# A helical minibinder on a CYTH domain

The surface covered by this binder is a largely hydrophobic patch on a CYTH domain-containing protein from Candidatus Amesbacteria, where a helix lies beside a group of strands and a loop borders them. The binder, 64 residues long, laid two helices across it. All the structures and binding effects described here came from computation rather than experiment.

Target sequence: MTEKEVSYKILRFDKLLSFLKDISRNVYKTNNITFQYFESDLVPHFYARLENIVDLDTKSEKKLLTFKYGFKTVGGVNIRKEKTTPISDPKFYIELFKFLGLKRKGSKHKLQYRFNIAKVDITVNKWKEMSPRIEVEANSVKNIKSFVNQIKDFVELENK

Starting binder sequence: DDPFDRESFSEFIDIIRAFLRRLTAGESSSSSSKSSRRRRLISRIRRFLSRLESRFRRIFDDER

Structure prediction before any mutation:
């Protein structure tokens, strides 16, 4: 299934979030997500990420490992494979990354709100380390455009 | 003490093999500390994969 997605920087975070809570009638999910990133200085474009996701409504916790590692160029375009799997013991994988010679490149933290409104999946990410962003995803470009028009005053519509 | 699901283990090994292929295909330079680290890492990963293959041969029998 091919999903279509647009992403924008949020300029008026509190107003946008209030708008989304209102039109969703306060039906949304909230997650606290921490990332740790690891990269190789010997193998370009090899990347490992550990995620810790806490569902703030249920308090359930999920840990994920992502590798991005494909090293194929087709027509001047780099193609990379991605593999994400749930894990139980992040400390084991940190030792594995050291064994592979990967270097820790930092951590990121975000508070995430998830809404489903009019067949559009909306993700609001409030990062600690960078500007907040909204992602709008649907099977229909028409639905994405219709939703984006409702939020245009809260976001930066063109990446600069 | 095995942190992998059985279905994920084969995919994990394929990722390490892909890493090793790229590491081995890197530019040869005999004079830099980066070249020395590369050679040691290649050797370490090859020994690791060889030990895993010996222990978990049933996982590798169709992939070799």
């Amino acid at each position: 299934m091919t999903e279509k997605e647009v992403s924008y920087k949020i300029l008026r975070f509190d107003k946008l979030l209030s708008f989304l809570k209102d039109i969703s009638r306060n039906v949304y999910k909230t997650n606290n997500i921490t990332f740790q990133y690891f990269e190789s200085d010997l193998v370009p474009h090899f990347y490992a990420r550990l995620e810790n996701i806490v569902d703030l409504d249920t308090k359930s916790e999920k840990k994920l490992l992502t590798f991005k590692y494909g090293f194929k160029t087709v027509g001047g375009v780099n193609i990379r494979k991605e593999k994400t799997t749930p894990i139980s013991d992040p400390k084991f994988y940190i030792e594995l990354f050291k064994f592979l010679g990967l270097k820790r490149k930092g951590s990121k933290h975000k508070l995430q709100y998830r809404f489903n409104i009019a067949k559009v999946d909306i993700t609001v990410n409030k990062w600690k380390e960078m500007s907040p962003r909204i992602e709008v995803e649907a099977n229909s470009v028409k639905n994405i455009k219709s939703f984006v028009n409702q939020i245009k005053d809260f976001v930066e519509l063109e990446n600069k | 003490d095995d942190p992998f699901d059985r279905e994920s283990f084969s995919e994990f090994i394929d990722i390490i093999r892909a890493f090793l292929r790229r590491l081995t295909a890197g530019e040869s330079s005999s004079s830099s500390s980066k070249s020395s680290r590369r050679r040691r890492l290649i050797s370490r990963i090859r020994r690791f994969l060889s030990r895993l293959e010996s222990r978990f041969r049933r996982i590798f029998d169709d992939e070799r």

Every substitution was made in the binder, and each variant was compared with its parent, the best design up to that point.

## Contacts along the two helices

The first variant combined F19L and K34L. In binder helix 1, F19 nestled among the target's S40, V43, F46, L100 and L102. In helix 2, K34 touched target L42 and hydrogen-bonded to the backbone of D41. Carrying both substitutions, the binder was predicted to bind far worse than the parent, and it could no longer be placed reliably on the target. Leucine may have underfilled the phenylalanine's pocket, though it also could not supply the lysine's hydrogen bond.

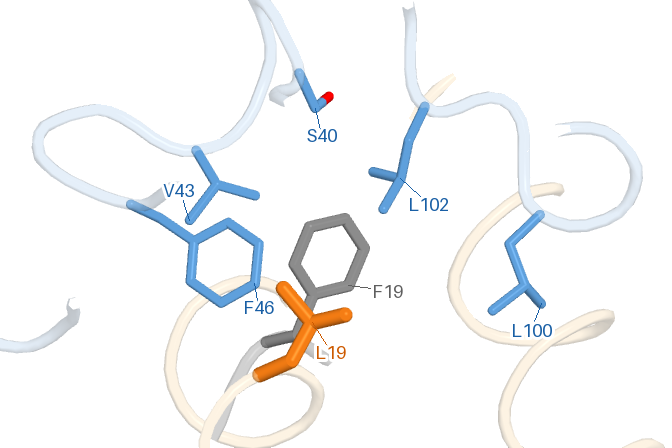
F19L beside target S40, V43, F46, L100 and L102, with the old side chain gray, the new one orange and target residues blue. Each close-up shows one of several predicted models, with close polar atoms joined by dashes; the text counts only contacts that most of the models share.

K34F and R37K both fell in helix 2, where K34 bonded to the backbone of target D41, R37 formed a salt bridge with its side chain, and both lay against target L42. Swapping them in left a weaker binder in the model. The new residues only grazed L42, and binder E11 stopped resting against target K83. Losing both links to D41 probably loosened the hold on this loop.

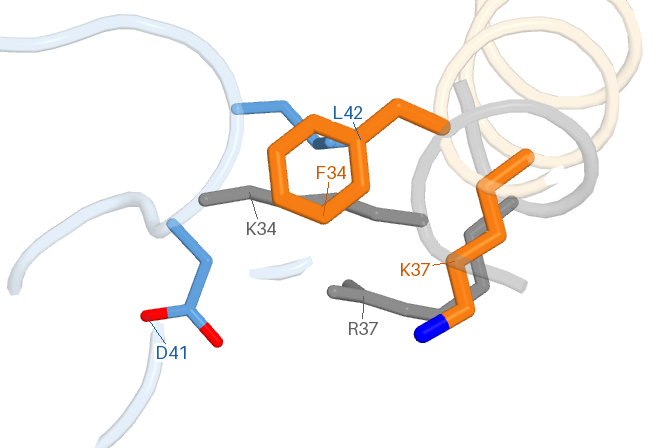
K34F and R37K beside target D41 and L42.

Next came F4K and L41M. Binder F4, in the N-terminal loop, leaned on target F92 and Y93, while L41 in helix 2 met target L100. The pair was expected to weaken binding. K4 found no lasting partner, whereas M41 reached target G101 and L102 as well as L100. A charge beside aromatic rings or a more flexible side chain at 41 could have been responsible.

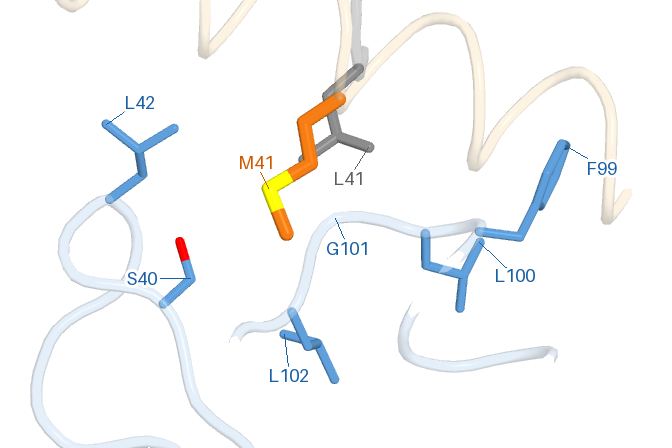
L41M near target F99, L100, G101 and L102.

E11G was paired with R44V. Binder E11 had a salt bridge with target K83, and R44 lay along target F99, hydrogen-bonding to its backbone. With these substitutions, predicted binding was worse than the parent's. G11 lost touch with the target and V44 kept only nonpolar contact with F99, although binder F12 gained target Y93. The lost polar links may have mattered, as may glycine's tendency to destabilize a helix.

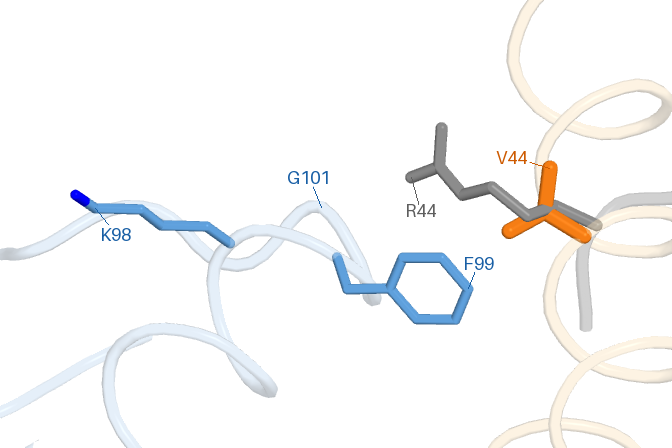
R44V near target K98, F99 and G101.

## The target's strands and bordering loop

A18I and R22Q sat a turn apart in helix 1, where A18 touched target Y69 and R22 touched target V43. Swapping in the pair gave a binder predicted to be stronger, and it became the parent. I18 spread across target F67, Y69 and K83, and Q22 turned to Y69. Neighboring contacts rearranged, with binder I15 trading target F46 for L65 and F12 gaining target F92 and Y93. Isoleucine plausibly filled space that alanine had left open, but its share cannot be separated from glutamine's.

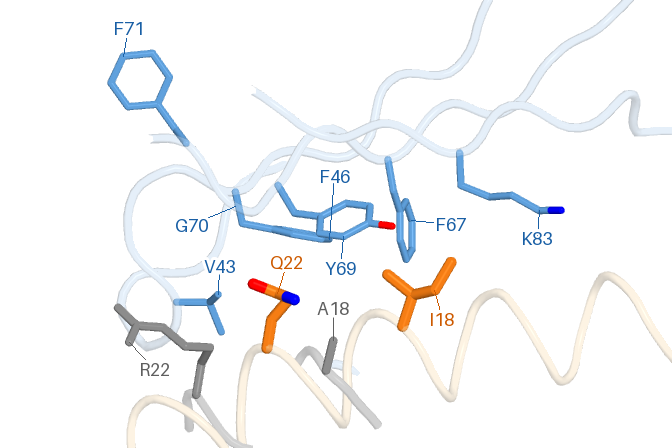
A18I and R22Q among target V43, F46, F67, Y69 and K83.

F19Q, on its own, replaced the ring lodged between the target's loop and its L100 and L102. It was expected to weaken binding severely, and no dependable bound arrangement emerged. Together with the earlier leucine variant, this suggested that the pocket needs a large nonpolar ring, whose burial an amide cannot reproduce.

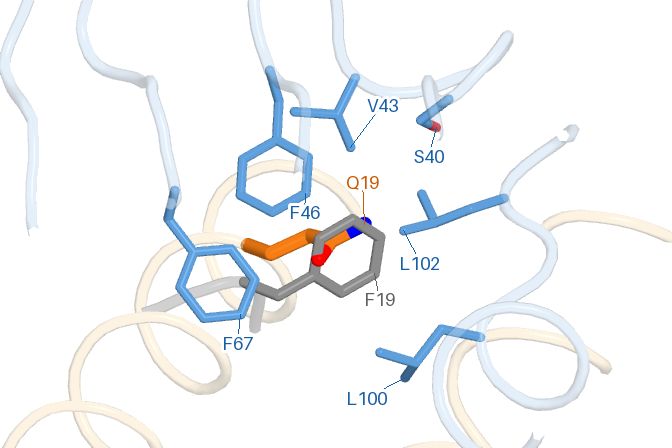
F19Q among target S40, V43, F46, F67, L100 and L102.

R38Q changed a helix 2 arginine that only brushed target L42. Carrying it, the binder was predicted to bind better, and the substitution was kept. Q38 settled against L42 as binder R37 drew away, and far along the interface binder R6 and E7 formed hydrogen bonds with target S88. A shorter, neutral side chain may sit more comfortably on leucine, especially in so arginine-rich a stretch of helix.

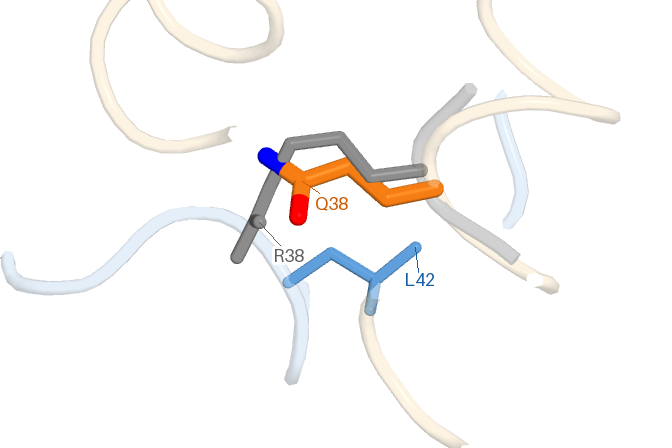
R38Q beside target L42.

## Along helix 1 and the binder's loops

F12L and G26A lay toward opposite ends of helix 1. F12 touched target F92 and L96, while G26 had no regular partner. Swapping them in strengthened binding in the model, making this variant the parent. L12 retained only F92, and A26 skimmed target L42, V43 and P44. Binder R37 returned to L42 and Q38 gained a hydrogen bond to its backbone, while the bonds to target S88 disappeared. Alanine may have steadied the helix, or leucine may have let it seat differently.

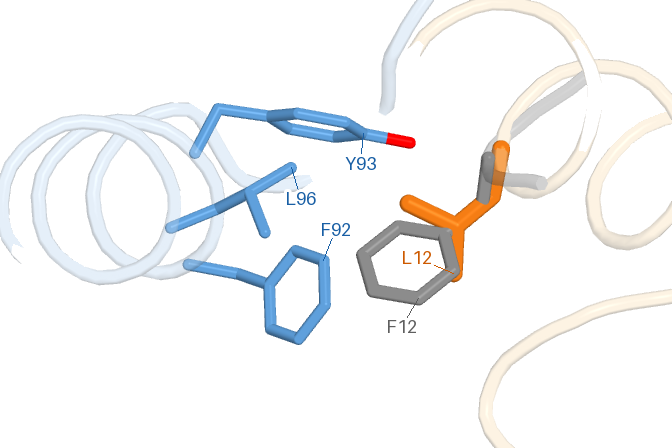
F12L near target F92, Y93 and L96.

E11N came with D62P. Binder E11 paired with target K83 and rested on T85, while D62, in the C-terminal tail, was clear of the target. These substitutions were expected to leave binding about as it was, and the parent stayed. N11 gave up the salt bridge but hydrogen-bonded to T85, and P62 remained unengaged. One polar link seemingly stood in for another.

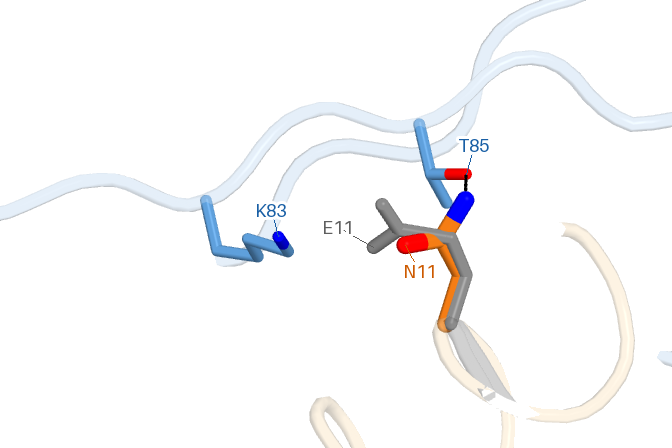
E11N beside target K83 and T85.

I15L altered a helix 1 residue that touched target L65, F67 and Y93. With leucine there, the binder was predicted to bind much like the parent, and the change was not kept. L15 held L65 and F67 but lost Y93, suggesting that the site accepts either shape of aliphatic side chain.

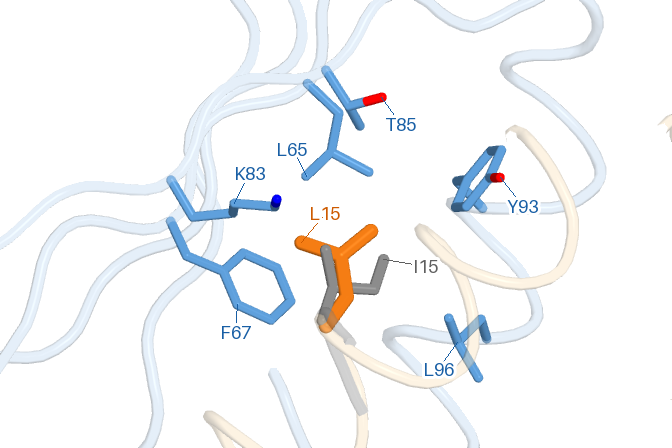
I15L among target L65, F67, Y93 and L96.

D2P and S8A changed residues in the N-terminal loop and early helix 1, neither in sustained contact with the target. Swapping them in left an equally good binder by prediction, so the parent stood. Neither new residue engaged the target, which probably explains the indifference.

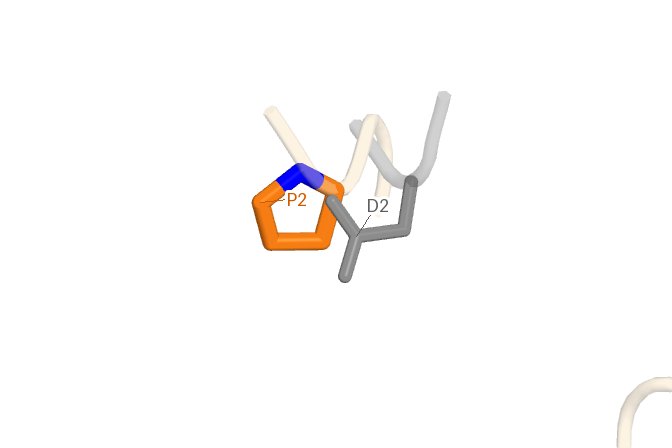
D2P, with no target residue close enough to be drawn.

S31G lay in the loop joining the binder's helices, away from the target. It was expected to leave binding unchanged and was not carried forward. G31 stayed out of the interface, and although binder L23 picked up target L42, that brought no evident benefit.

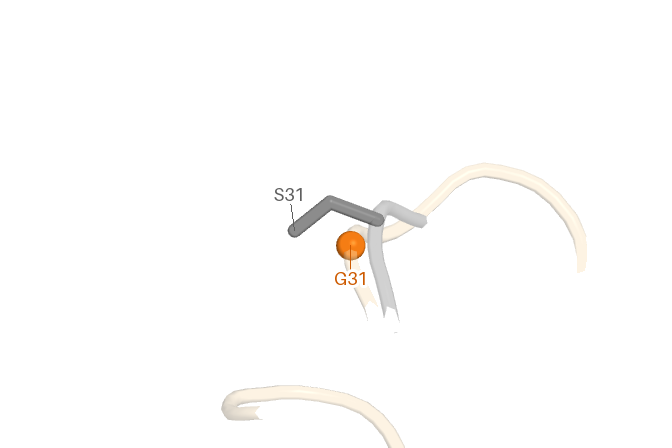
S31G, with no target residue near enough to show.

## Facing the target's aromatic residues and L42

I18F was combined with Q38I. Binder I18 covered target F67, Y69 and K83, while Q38 touched target L42 and bonded to its backbone. Carrying these substitutions, the binder was predicted to bind far worse than the parent. It shifted on the target, with F18 now against target F46, Y69 and G70, and binder F4 and L12 both leaving target F92. I38 still touched L42, without the hydrogen bond. The ring may have been too bulky for isoleucine's place, though the change at 38 could also have contributed.

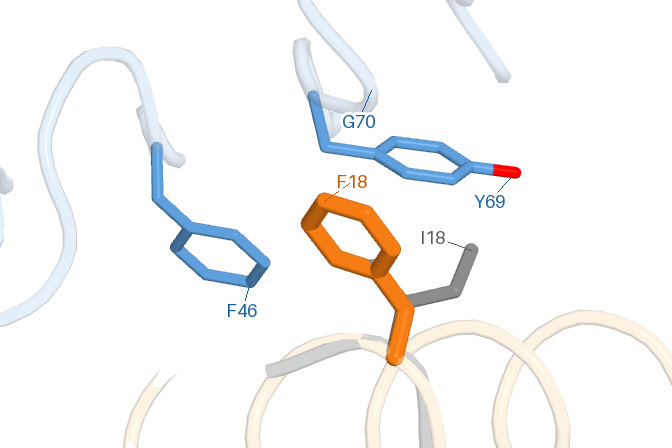
I18F near target F46, Y69 and G70, with the old binder laid onto the new pose.

L12E and I18G replaced two hydrophobic residues of helix 1, one against target F92 and the other against target F67, Y69 and K83. Swapping them in left a much weaker binder in the model, sitting in a different pose. E12 lay against target F92 and Y93, and G18 had no stable contact. A carboxylate on aromatic rings and an emptied site at 18 were both plausible costs.

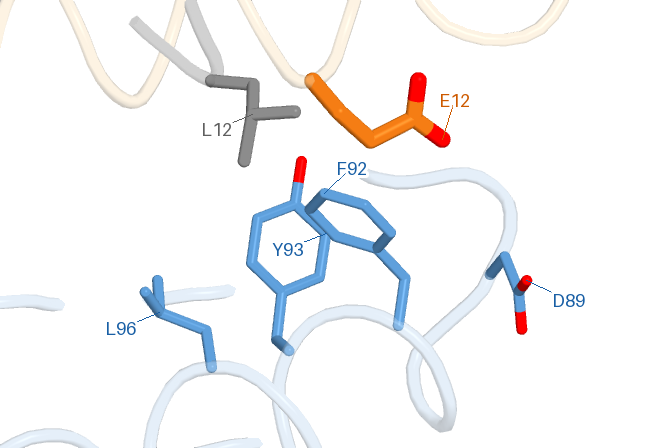
L12E near target D89, F92, Y93 and L96.

## The rim of the interface and helix 1

S35L changed a helix 2 serine that did not engage the target. It was expected to leave binding as it was, and the parent was retained. L35 found no partner either, so its added bulk presumably went unused. Binder L23 gained target L42, while Q38 lost its bond to that residue's backbone.

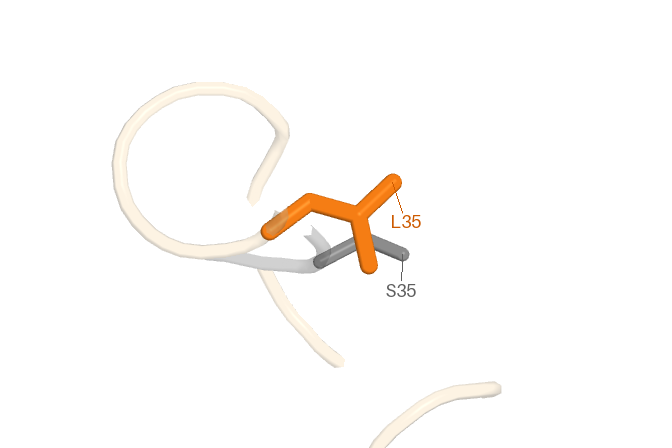
S35L, with no target residue within drawing range.

D2P was then tried alone, replacing the unengaged aspartate near the N-terminus. Carrying it, the binder was predicted to bind like the parent, which stayed. This time P2 reached target F92, but a contact absent from the earlier proline variant was probably too marginal to count.

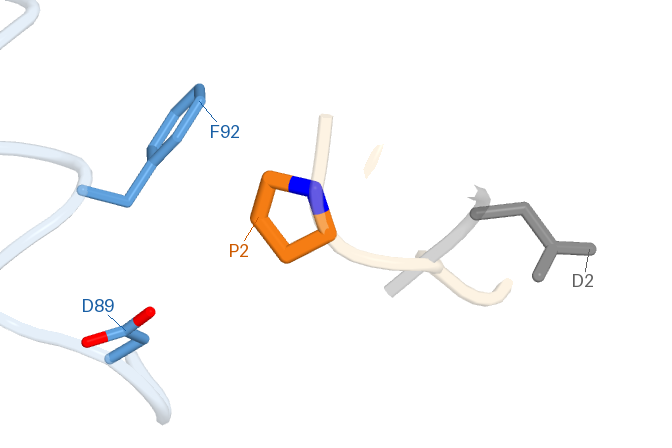
D2P near target D89 and F92, with the old binder laid onto the new pose.

E11N returned alongside T24E. Binder E11 met target K83 and T85, whereas T24, late in helix 1, had no persistent contact. Swapping in the pair gave an equally good predicted binder, and neither was kept. N11 again hydrogen-bonded to T85 and E24 stayed free, reinforcing the inference that the salt bridge was replaceable.

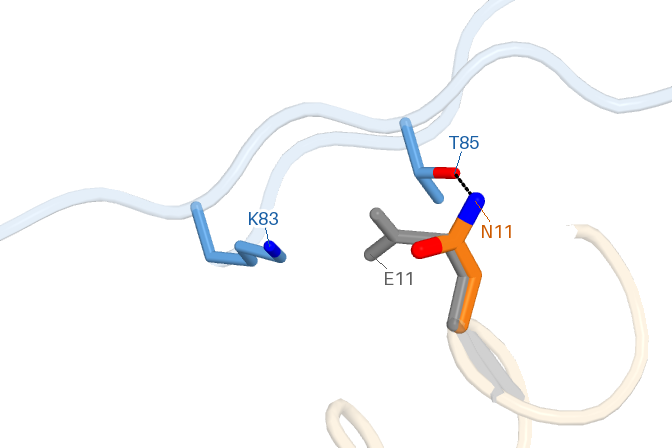
E11N next to target K83 and T85.

Q22E and S54A changed the helix 1 glutamine resting on target Y69 and a helix 2 serine outside the interface. They were expected to make little difference to binding and were not adopted. E22 kept the contact with Y69, and A54 touched nothing on the target. The tyrosine probably met the methylene groups that glutamine and glutamate share.

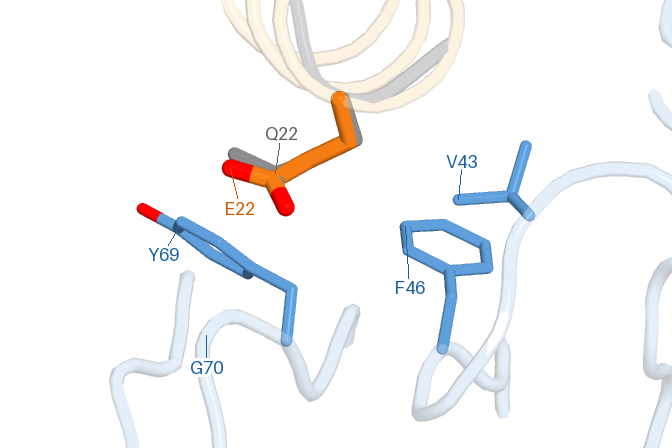
Q22E near target V43, F46, Y69 and G70.

F4I was paired with I15L. Binder F4 touched target F92, and I15 touched target L65, F67 and Y93. With both substitutions, predicted binding matched the parent's, so the parent remained. I4 lost F92, and L15 again kept L65 and F67. In this background, the ring at position 4 appeared dispensable.

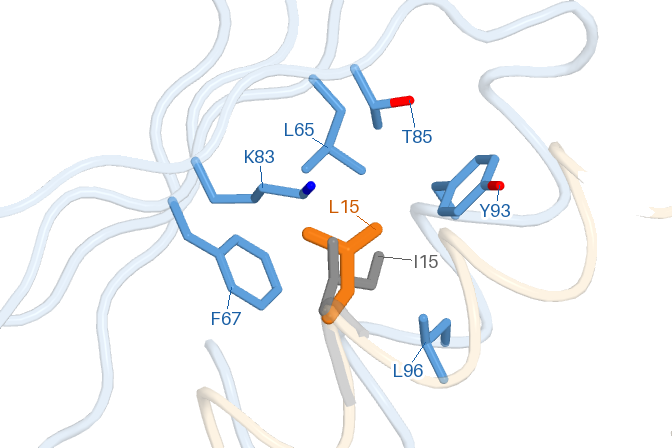
I15L beside target L65, F67, Y93 and L96.

## The whole interface

The best design carried F12L, A18I, R22Q, G26A and R38Q. It was predicted to bind far better than the starting binder, with a confidently modelled interface.

Final binder sequence: DDPFDRESFSELIDIIRIFLRQLTAAESSSSSSKSSRQRRLISRIRRFLSRLESRFRRIFDDER

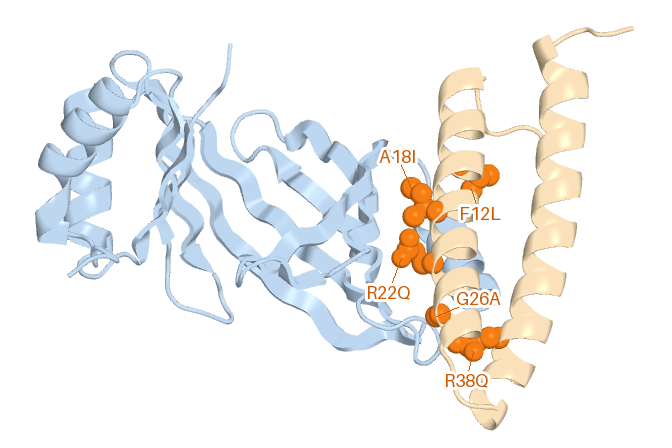
The final complex, with the target pale blue, the binder pale orange and side chains that differ from the start as orange spheres.

The predictions favored a hydrophobic stripe along binder helix 1, anchored by phenylalanine at 19 in the pocket of target V43, F46, L100 and L102. Around it they favored isoleucine at 18 against target F67 and Y69, isoleucine or leucine at 15 against L65 and F67, and leucine at 12 against F92. Positions 11 and 22 tolerated either an acid or an amide, and alanine at 26 came with one of the gains.

On helix 2, the predictions favored long polar side chains that can lie on hydrophobic residues while hydrogen-bonding to the target: K34, R37 and Q38 at target D41 and L42, and R44 at target F99. Binder L41, I45 and F48 covered target F99 and L100, though the last two were never varied.

The clearest thing to avoid was a smaller or polar residue at 19. Variants with glycine or phenylalanine at 18, a charge at 12, or lost hydrogen bonds at 34, 37 or 44 were also predicted to bind worse, although each carried a second substitution that could share the blame. Changes confined to positions outside the interface offered no predicted gain.